# A nanobody against a bacterial DUF1330 protein

The starting design was a 125-residue nanobody (VHH) that could not be placed with confidence on its target, a bacterial DUF1330 domain-containing protein. All structures and binding effects described here were computed, and none were measured.

Target sequence: MLFLYIENVNNLNMKKGYWNGQVFEIKNEEKWNNYLSKYTEIAKKHLENNTGNFVPIFAGQPMGKIQGANLMFAALVEFNSLQEALDCFKGEEYQSAFAELGENPEEAVIRNLSIFEGG

Starting nanobody: QVQLVESGGGLVQTGGSLRLSCAASGRTDSIKSVGWFRQAPGKEREFVSSINLIALPRFYANSVKGRFTISRDNAKNTVYLQMNSLKAEDTAVYYCAAQRRFTLFPLEEEEMDYWGQGTQVTVSS

The two are predicted to dock like this:
């Protein structure tokens, strides 16, 4: 039946959520390290509990610059859905880590942090 | 090929300090993280500290937080472990280890690609 097909496709084709981080400059190493320490505790909890969220898809340095600003490194993290990615961002654990960058995070790190839904 | 050489171990009294060095040579551009592990007599080797050479996160075992500091000198391809307020429990052989895979997490012993030969640290009363 068409309704069963649509429902089954929708269930099988759940779109993932993503955090994409692109770091251009680390200006305050202590604040950045404090942030990453808490960040990695969150990621470790997800791994240990096998949640399927906060999954590192890649992290790495560019091979070289083709075009654009000089990138130090980038990372892509996957979540079971866009909503899971948003909930994690808004959650107390991540916001506690984010606060380590200070009232003006741009004084600690120059980066893009964006949340996407996969297609 | 990467070679890791530790130095700076020795005998020190409780409360004292030592600085360990891990000098890397060879294809050092392939290394993404460096860390320290230690093994006391009769015990399994355990994680002490690590640093990601690109993203700069630093990690410490709970037993050494606040007393040990990991750092690097990229010009010399050297990573340091400054050990302060040493205790008898810190007595061990300290190993430098390195990993080619980029990770933002603390290092796992099973994932290390290269190991140094170790340097003895002995803390006496």
């Amino acid at each position: 039946m068409l309704f069963l097909y649509i429902e089954n496709v929708n269930n099988l084709n759940m779109k993932k959520g993503y955090w994409n981080g692109q770091v251009f400059e680390i200006k305050n190493e202590e604040k950045w390290n404090n942030y990453l320490s808490k960040y990695t505790e969150i990621a470790k909890k997800h791994l240990e509990n096998n949640t399927g969220n906060f999954v590192p898809i890649f992290a790495g340095q560019p091979m070289g610059k083709i075009q654009g600003a000089n990138l130090m490194f980038a990372a892509l993290v996957e979540f079971n859905s866009l909503q899971e990615a948003l909930d994690c961002f808004k959650g107390e654990e991540y916001q506690s880590a984010f606060a380590e960058l200070g009232e003006n995070p741009e004084e600690a790190v120059i980066r893009n942090l964006s949340i996407f839904e996969g297609g | 090929q990467v070679q890791l050489v530790e130095s700076g171990g020795g005998l020190v009294q409780t409360g004292g300090s030592l600085r360990l060095s891990c000098a890397a040579s060879g294809r050092t551009d392939s290394i993404k993280s460096v860390g320290w592990f230690r093994q006391a007599p009769g015990k399994e080797r355990e994680f002490v500290s690590s640093i990601n050479l690109i993203a700069l996160p630093r990690f410490y075992a709970n037993s050494v937080k606040g007393r040990f500091t990991i750092s690097r000198d990229n010009a010399k391809n050297t990573v340091y472990l400054q050990m302060n307020s040493l205790k008898a429990e810190d007595t061990a052989v300290y190993y430098c280890a390195a990993q080619r895979r980029f990770t933002l997490f603390p290092l796992e012993e099973e994932e290390m690609d290269y190991w140094g030969q170790g340097t003895q640290v002995t803390v006496s009363s």

Numbering runs sequentially along each chain and follows no antibody scheme. Substitutions always belong to the nanobody, and target residues are marked as such.

## CDR2 and the target's helical face

The first variant combined L56R and F59R in the CDR2 loop with P106E in CDR3, and predicted binding improved. R56 lay against target L36 and hydrogen-bonded to the backbone of target N33 and L36. R59 rested on target N33, while E106 hydrogen-bonded to target S37. The polar side chains probably suited this partly polar helix, though none could be credited alone. This variant became the running best.

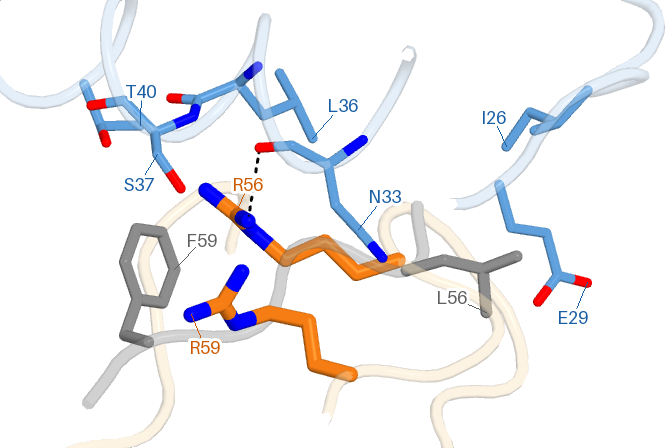
L56R and F59R near target N33, L36 and S37, with old side chains in gray, new ones in orange and target residues in blue. Here and below, any dashes link polar atoms that lie close in one sampled model; a bond that most other predictions lack is treated as absent in the text.

Adding S33T in CDR1 and P57F in CDR2 improved predicted binding greatly. Nanobody position 33 had no stable contact before or after. P57 had touched target I26 and E29, but in a shifted pose F57 lay along target N33, L36 and S37. R56 left its earlier contacts for target I26 and E29, and nanobody K32 reached target Q61. The broad phenyl ring plausibly covered the helix as proline could not. Both substitutions were carried forward.

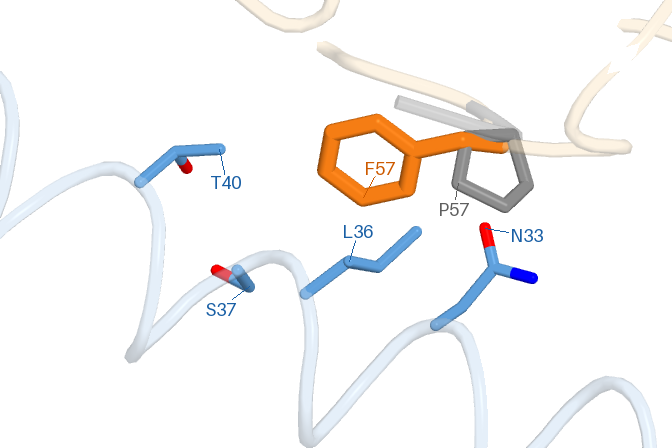
P57F beside target N33, L36 and S37, with the old nanobody laid onto the new pose.

K32F with R59L reduced predicted binding. K32 had leaned on target Q61 and hydrogen-bonded to it, whereas F32 only grazed it. R59 had hydrogen-bonded to target T40, and L59 found no lasting partner. Neither hydrophobic side chain could donate a hydrogen bond, but the pairing left open which loss mattered.

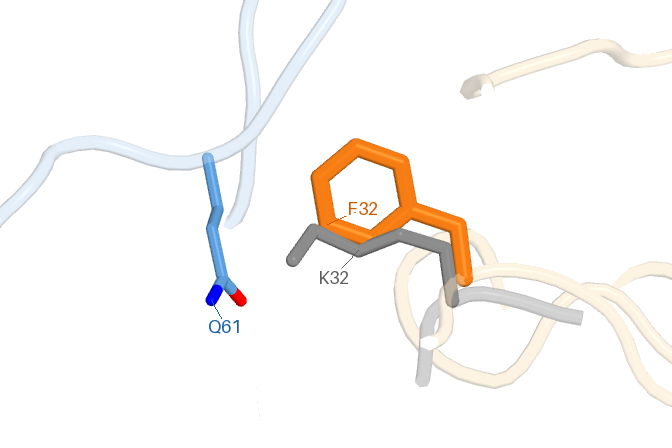
K32F beside target Q61.

Predicted binding was sharply reduced by R56E with F102V, and the nanobody no longer had a reliable placement. In the running best, R56 formed a salt bridge with target E29, and F102 in CDR3 covered target strand residues A59, G60 and F73. Glutamate may have been repelled by target E29, and valine may have been too short to span the strand patch.

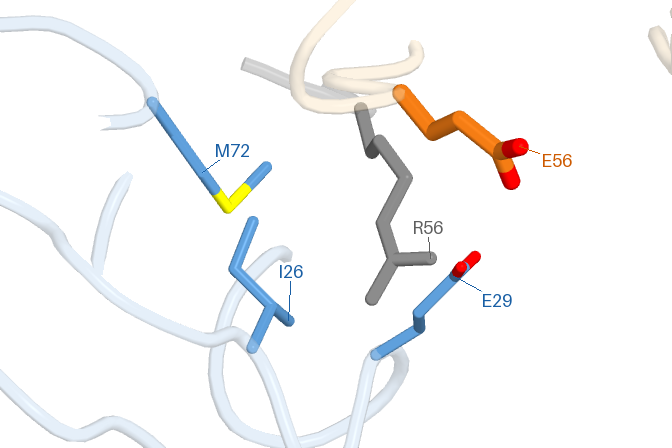
R56E near target I26, E29 and M72, with the variant laid onto the earlier design's pose.

The pair R56L and F57R also reduced predicted binding greatly. L56 still touched target I26 and E29 and kept a backbone hydrogen bond to target N33, but it could not form the salt bridge. R57 touched target L36 and hydrogen-bonded to target T40, giving up the ring's contacts with target N33 and S37. Elsewhere, R59 lost its bond to target T40 and F105 left target L47. The new hydrogen bond apparently did not repay these losses.

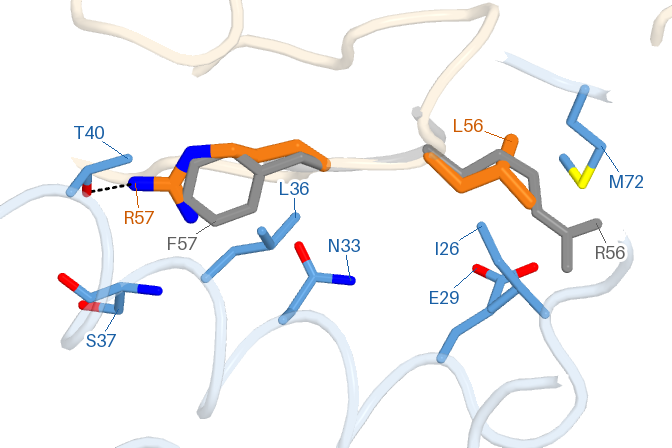
R56L and F57R among target I26, E29, N33, L36 and T40.

## CDR3 between helix and strands

With K32S in CDR1 and M in place of F in CDR3 (F105M), predicted binding improved. S32 gave up the contacts with target Q61, which suggested that they were dispensable and that R59L had been the likelier problem alongside K32F. M105 stayed against target T40, A43 and K44 but no longer reached target L47. Flexible methionine may have fitted the helix more easily, although the contacts alone did not explain the gain. Both substitutions entered the running best.

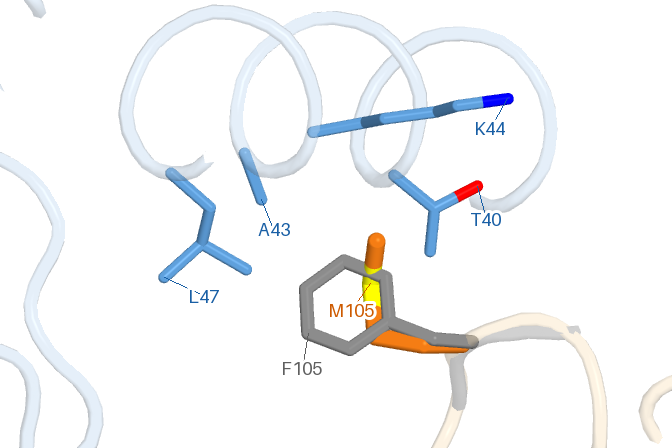
F105M beside target T40, A43, K44 and L47.

A variant carrying I54A, F57Y and L104D showed greatly reduced predicted binding, and its position on the target became uncertain. Previously, I54 had touched target Q61 and F73, F57 had lain along the helix, and L104 had rested on target T40. Trimming I54 and putting a charge at 104 probably removed useful nonpolar surface, but the three effects could not be separated.

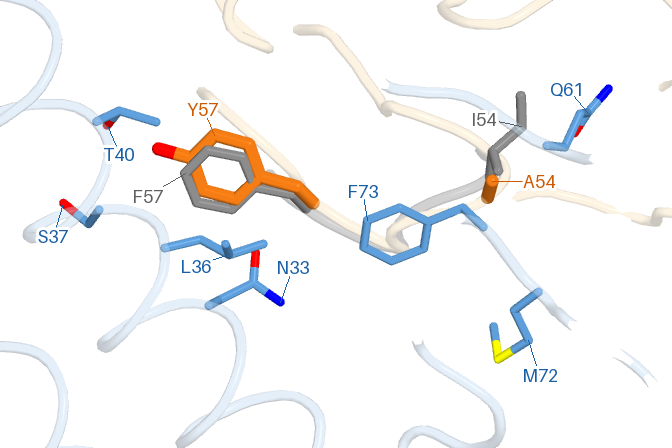
F57Y and I54A with target N33, L36, S37, Q61 and F73.

F102T with L104Y caused a large reduction in predicted binding. The pose shifted, and T102 only brushed target A59, where phenylalanine had covered target A59, G60 and F73. Y104 met target P56 in place of target T40, and M105 lost target K44. R101 gained a hydrogen bond to target Q61, which seemed a poor exchange for the lost packing.

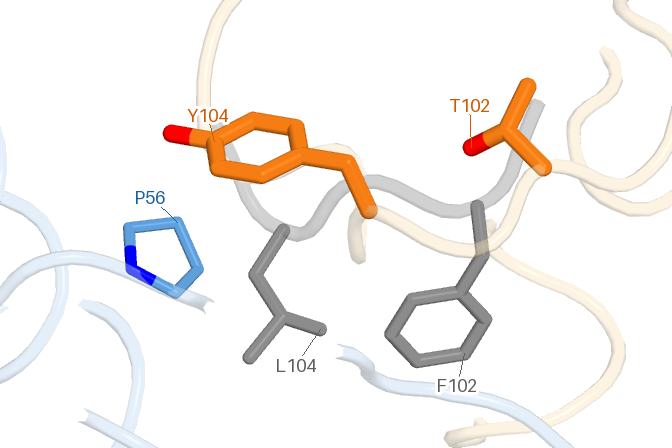
L104Y and F102T with target P56, the old nanobody being laid onto the new pose.

When R58I was paired with F102Y, predicted binding was again much reduced. I58 preserved the backbone hydrogen bond to target N33 but lost arginine's salt bridge with target E29. Y102 touched target A59 without reaching target G60 or F73. Tyrosine adds only a hydroxyl to phenylalanine, so this largely nonpolar patch may have had no suitable place for that group.

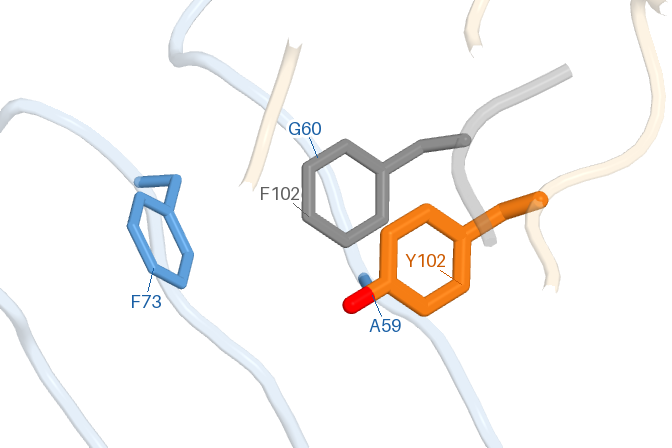
F102Y beside target A59, G60 and F73.

Together, L104F and M105I reduced predicted binding. F104 kept target T40 and added target L36 and F73, and F57 also reached target T40. However, I105 touched only target L47, abandoning methionine's place on target T40, A43 and K44. Isoleucine branches close to the backbone and may have been unable to follow the helix, a cost that extra contacts nearby did not appear to cover.

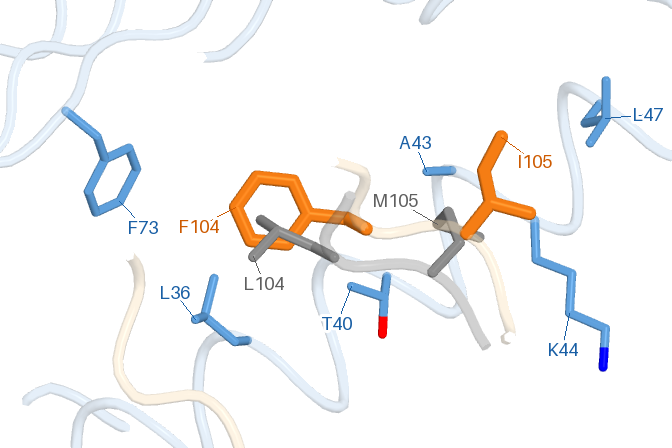
L104F and M105I among target L36, T40, A43, K44, L47 and F73.

## The helix from target E29 to K44

Predicted binding was reduced with R56N and F57Y. N56 retained contact with target I26 and the backbone bond to target N33, but offered target E29 a neutral hydrogen bond in place of a salt bridge. Y57 kept the ring's contacts with target N33, L36 and S37 and added a hydrogen bond to target T40. The missing positive charge was therefore the likelier cause.

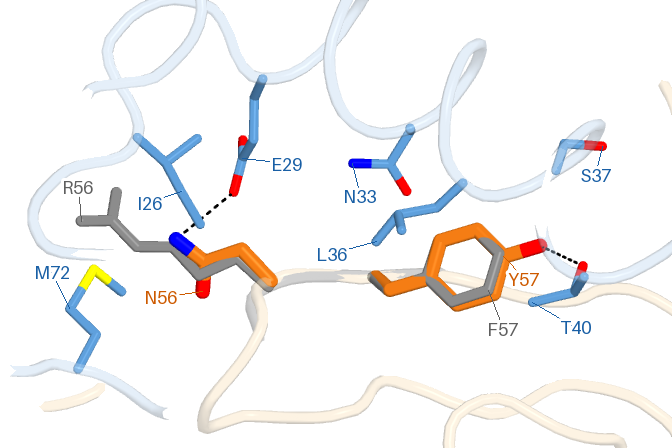
R56N and F57Y near target I26, E29, N33, L36, S37 and T40.

Combining F57Y with L104P strongly reduced predicted binding. Y57 held its place on the helix and hydrogen-bonded to the backbone of target S37. P104 touched target P56, whereas leucine had rested on target T40. Proline restricts the backbone and may have bent CDR3 into a less suitable shape.

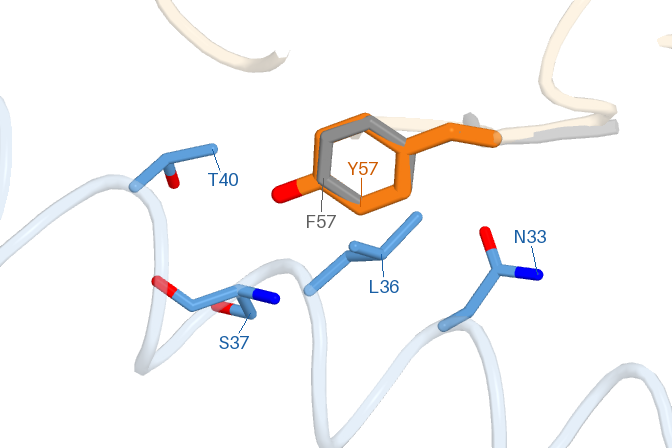
F57Y beside target N33, L36, S37 and T40.

F57Y, M105F and E109A left predicted binding essentially unchanged, and the running best was retained. Y57 kept the helix contacts and hydrogen-bonded to target T40, F105 covered the same target residues as methionine, and position 109 had no stable contact in either form. Tyrosine at 57 and phenylalanine at 105 thus seemed tolerable, though opposing effects could have cancelled.

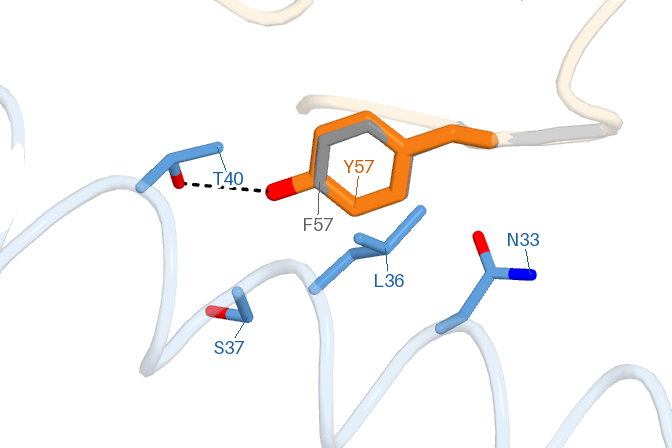
F57Y with target helix residues N33, L36, S37 and T40.

## The strand patch and the surroundings of target E29

I54Y with F102A reduced predicted binding. Y54 kept target Q61 but lost target F73, while A102 only skimmed target A59, G60 and Q61. L104 gained contact with target F73, perhaps partly replacing the missing ring. E106 also came close to target E41, bringing like charges together. Both thinner packing and repulsion could have contributed.

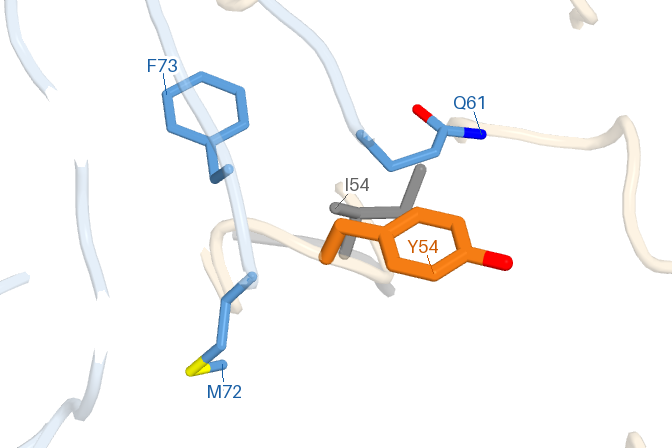
I54Y beside target Q61, M72 and F73.

For R58E with F102Y, the reduction in predicted binding was large. E58 kept its backbone bond to target N33, but the charge reversal removed the salt bridge to target E29. Y102 once more touched only target A59. R56 traded its packing against target E29 for target M72, and M105 lost target T40. As with R58I and F102Y, two separate regions appeared to weaken at once.

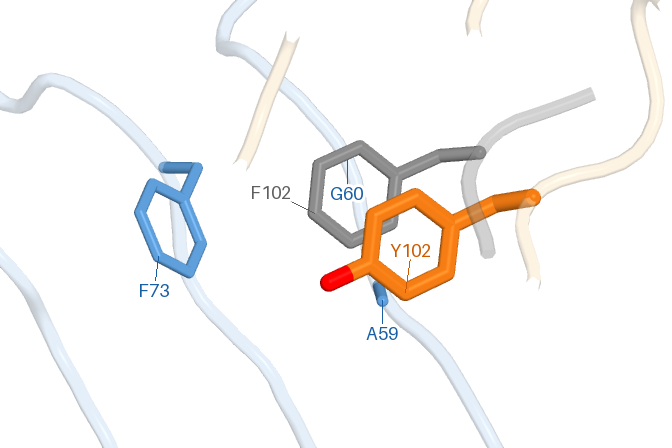
F102Y with target strand residues A59, G60 and F73.

The combination of R56V, F57Y and L104K greatly reduced predicted binding. V56 remained against target I26 and E29 without a salt bridge, and Y57 preserved the ring's contacts. K104 lay against target P56 instead of target T40, while R59 lost its bond to target T40 and M105 lost target K44. The changes at 56 and 104 seemed the most likely causes.

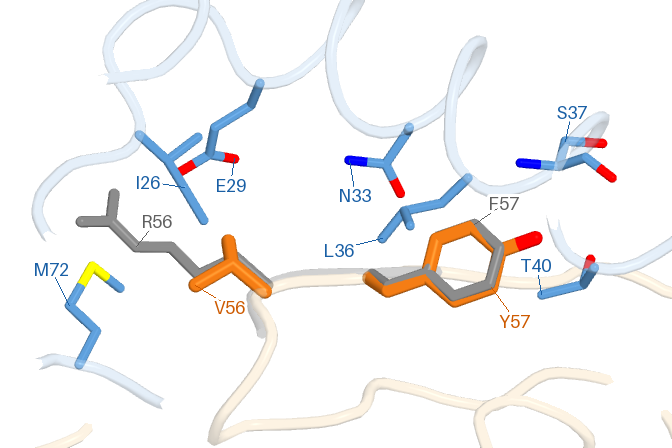
R56V and F57Y near target I26, E29, N33, L36 and S37.

With I54W, R56S and F57Y, predicted binding was heavily reduced. W54 touched target G60 and Q61 but not target F73, and F102 lost target G60, suggesting that the bulky tryptophan crowded it. S56 hydrogen-bonded to target E29 but lacked both the salt bridge and the contact with target I26. Y57 kept the same helix contacts as phenylalanine.

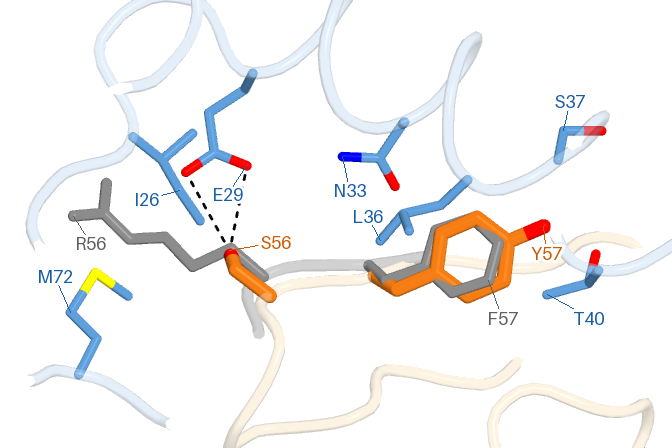
R56S and F57Y among target I26, E29, N33, L36 and S37.

R58Y, F102W and L104F together reduced predicted binding. W102 preserved the contacts with target A59, G60 and F73, and F104 stayed on target T40, which F57 gained and M105 lost. Y58 lay against target N33 and kept its backbone bond there, but the salt bridge to target E29 was gone. With the strand patch still covered, the lost charge was a plausible cause.

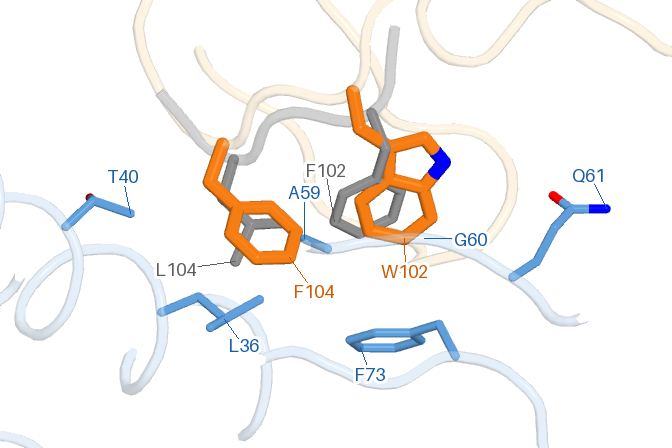
F102W and L104F beside target T40, A59, G60 and F73.

## The whole interface

The best design overall was the variant that introduced K32S and F105M. It also carried S33T, L56R, P57F, F59R and P106E. Its predicted binding was greatly improved over the start, and its interface was modelled with confidence.

Final nanobody: QVQLVESGGGLVQTGGSLRLSCAASGRTDSISTVGWFRQAPGKEREFVSSINLIARFRRYANSVKGRFTISRDNAKNTVYLQMNSLKAEDTAVYYCAAQRRFTLMELEEEEMDYWGQGTQVTVSS

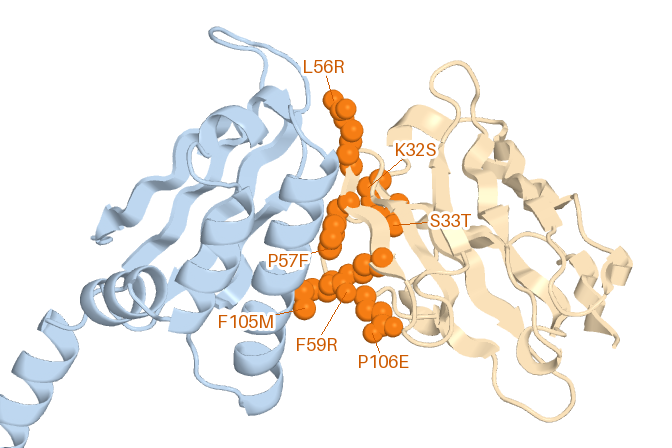
The final complex, with the target in pale blue, the nanobody in pale orange and side chains that differ from the start as orange spheres.

Because substitutions always came in groups, the preferences at single positions remained inferences. In CDR2, the predictions favored arginine at both 56 and 58 to pair with target E29, and at 59 to hydrogen-bond with target T40. Position 57 suited an aromatic ring along target N33, L36 and S37, with phenylalanine retained and tyrosine apparently tolerated. Backbone hydrogen bonds from A55 to target W32, and from R56 and R58 to target N33, further tied down the loop.

For packing, the predictions favored isoleucine at 54 against target Q61 and F73, phenylalanine at 102 over target A59, G60 and F73, and leucine at 104 on target T40. Methionine, or perhaps phenylalanine, suited position 105 along target T40, A43 and K44.

The predictions disfavored neutral or acidic residues at 56 and 58, small or hydroxyl-bearing residues at 102, and charged residues, proline or tyrosine at 104. Large size changes at 54, arginine at 57 and isoleucine at 105 also accompanied reduced predicted binding. Overall, they favored keeping the charge pairing at target E29 together with nonpolar cover of the helix and strands, over trading either for an extra hydrogen bond.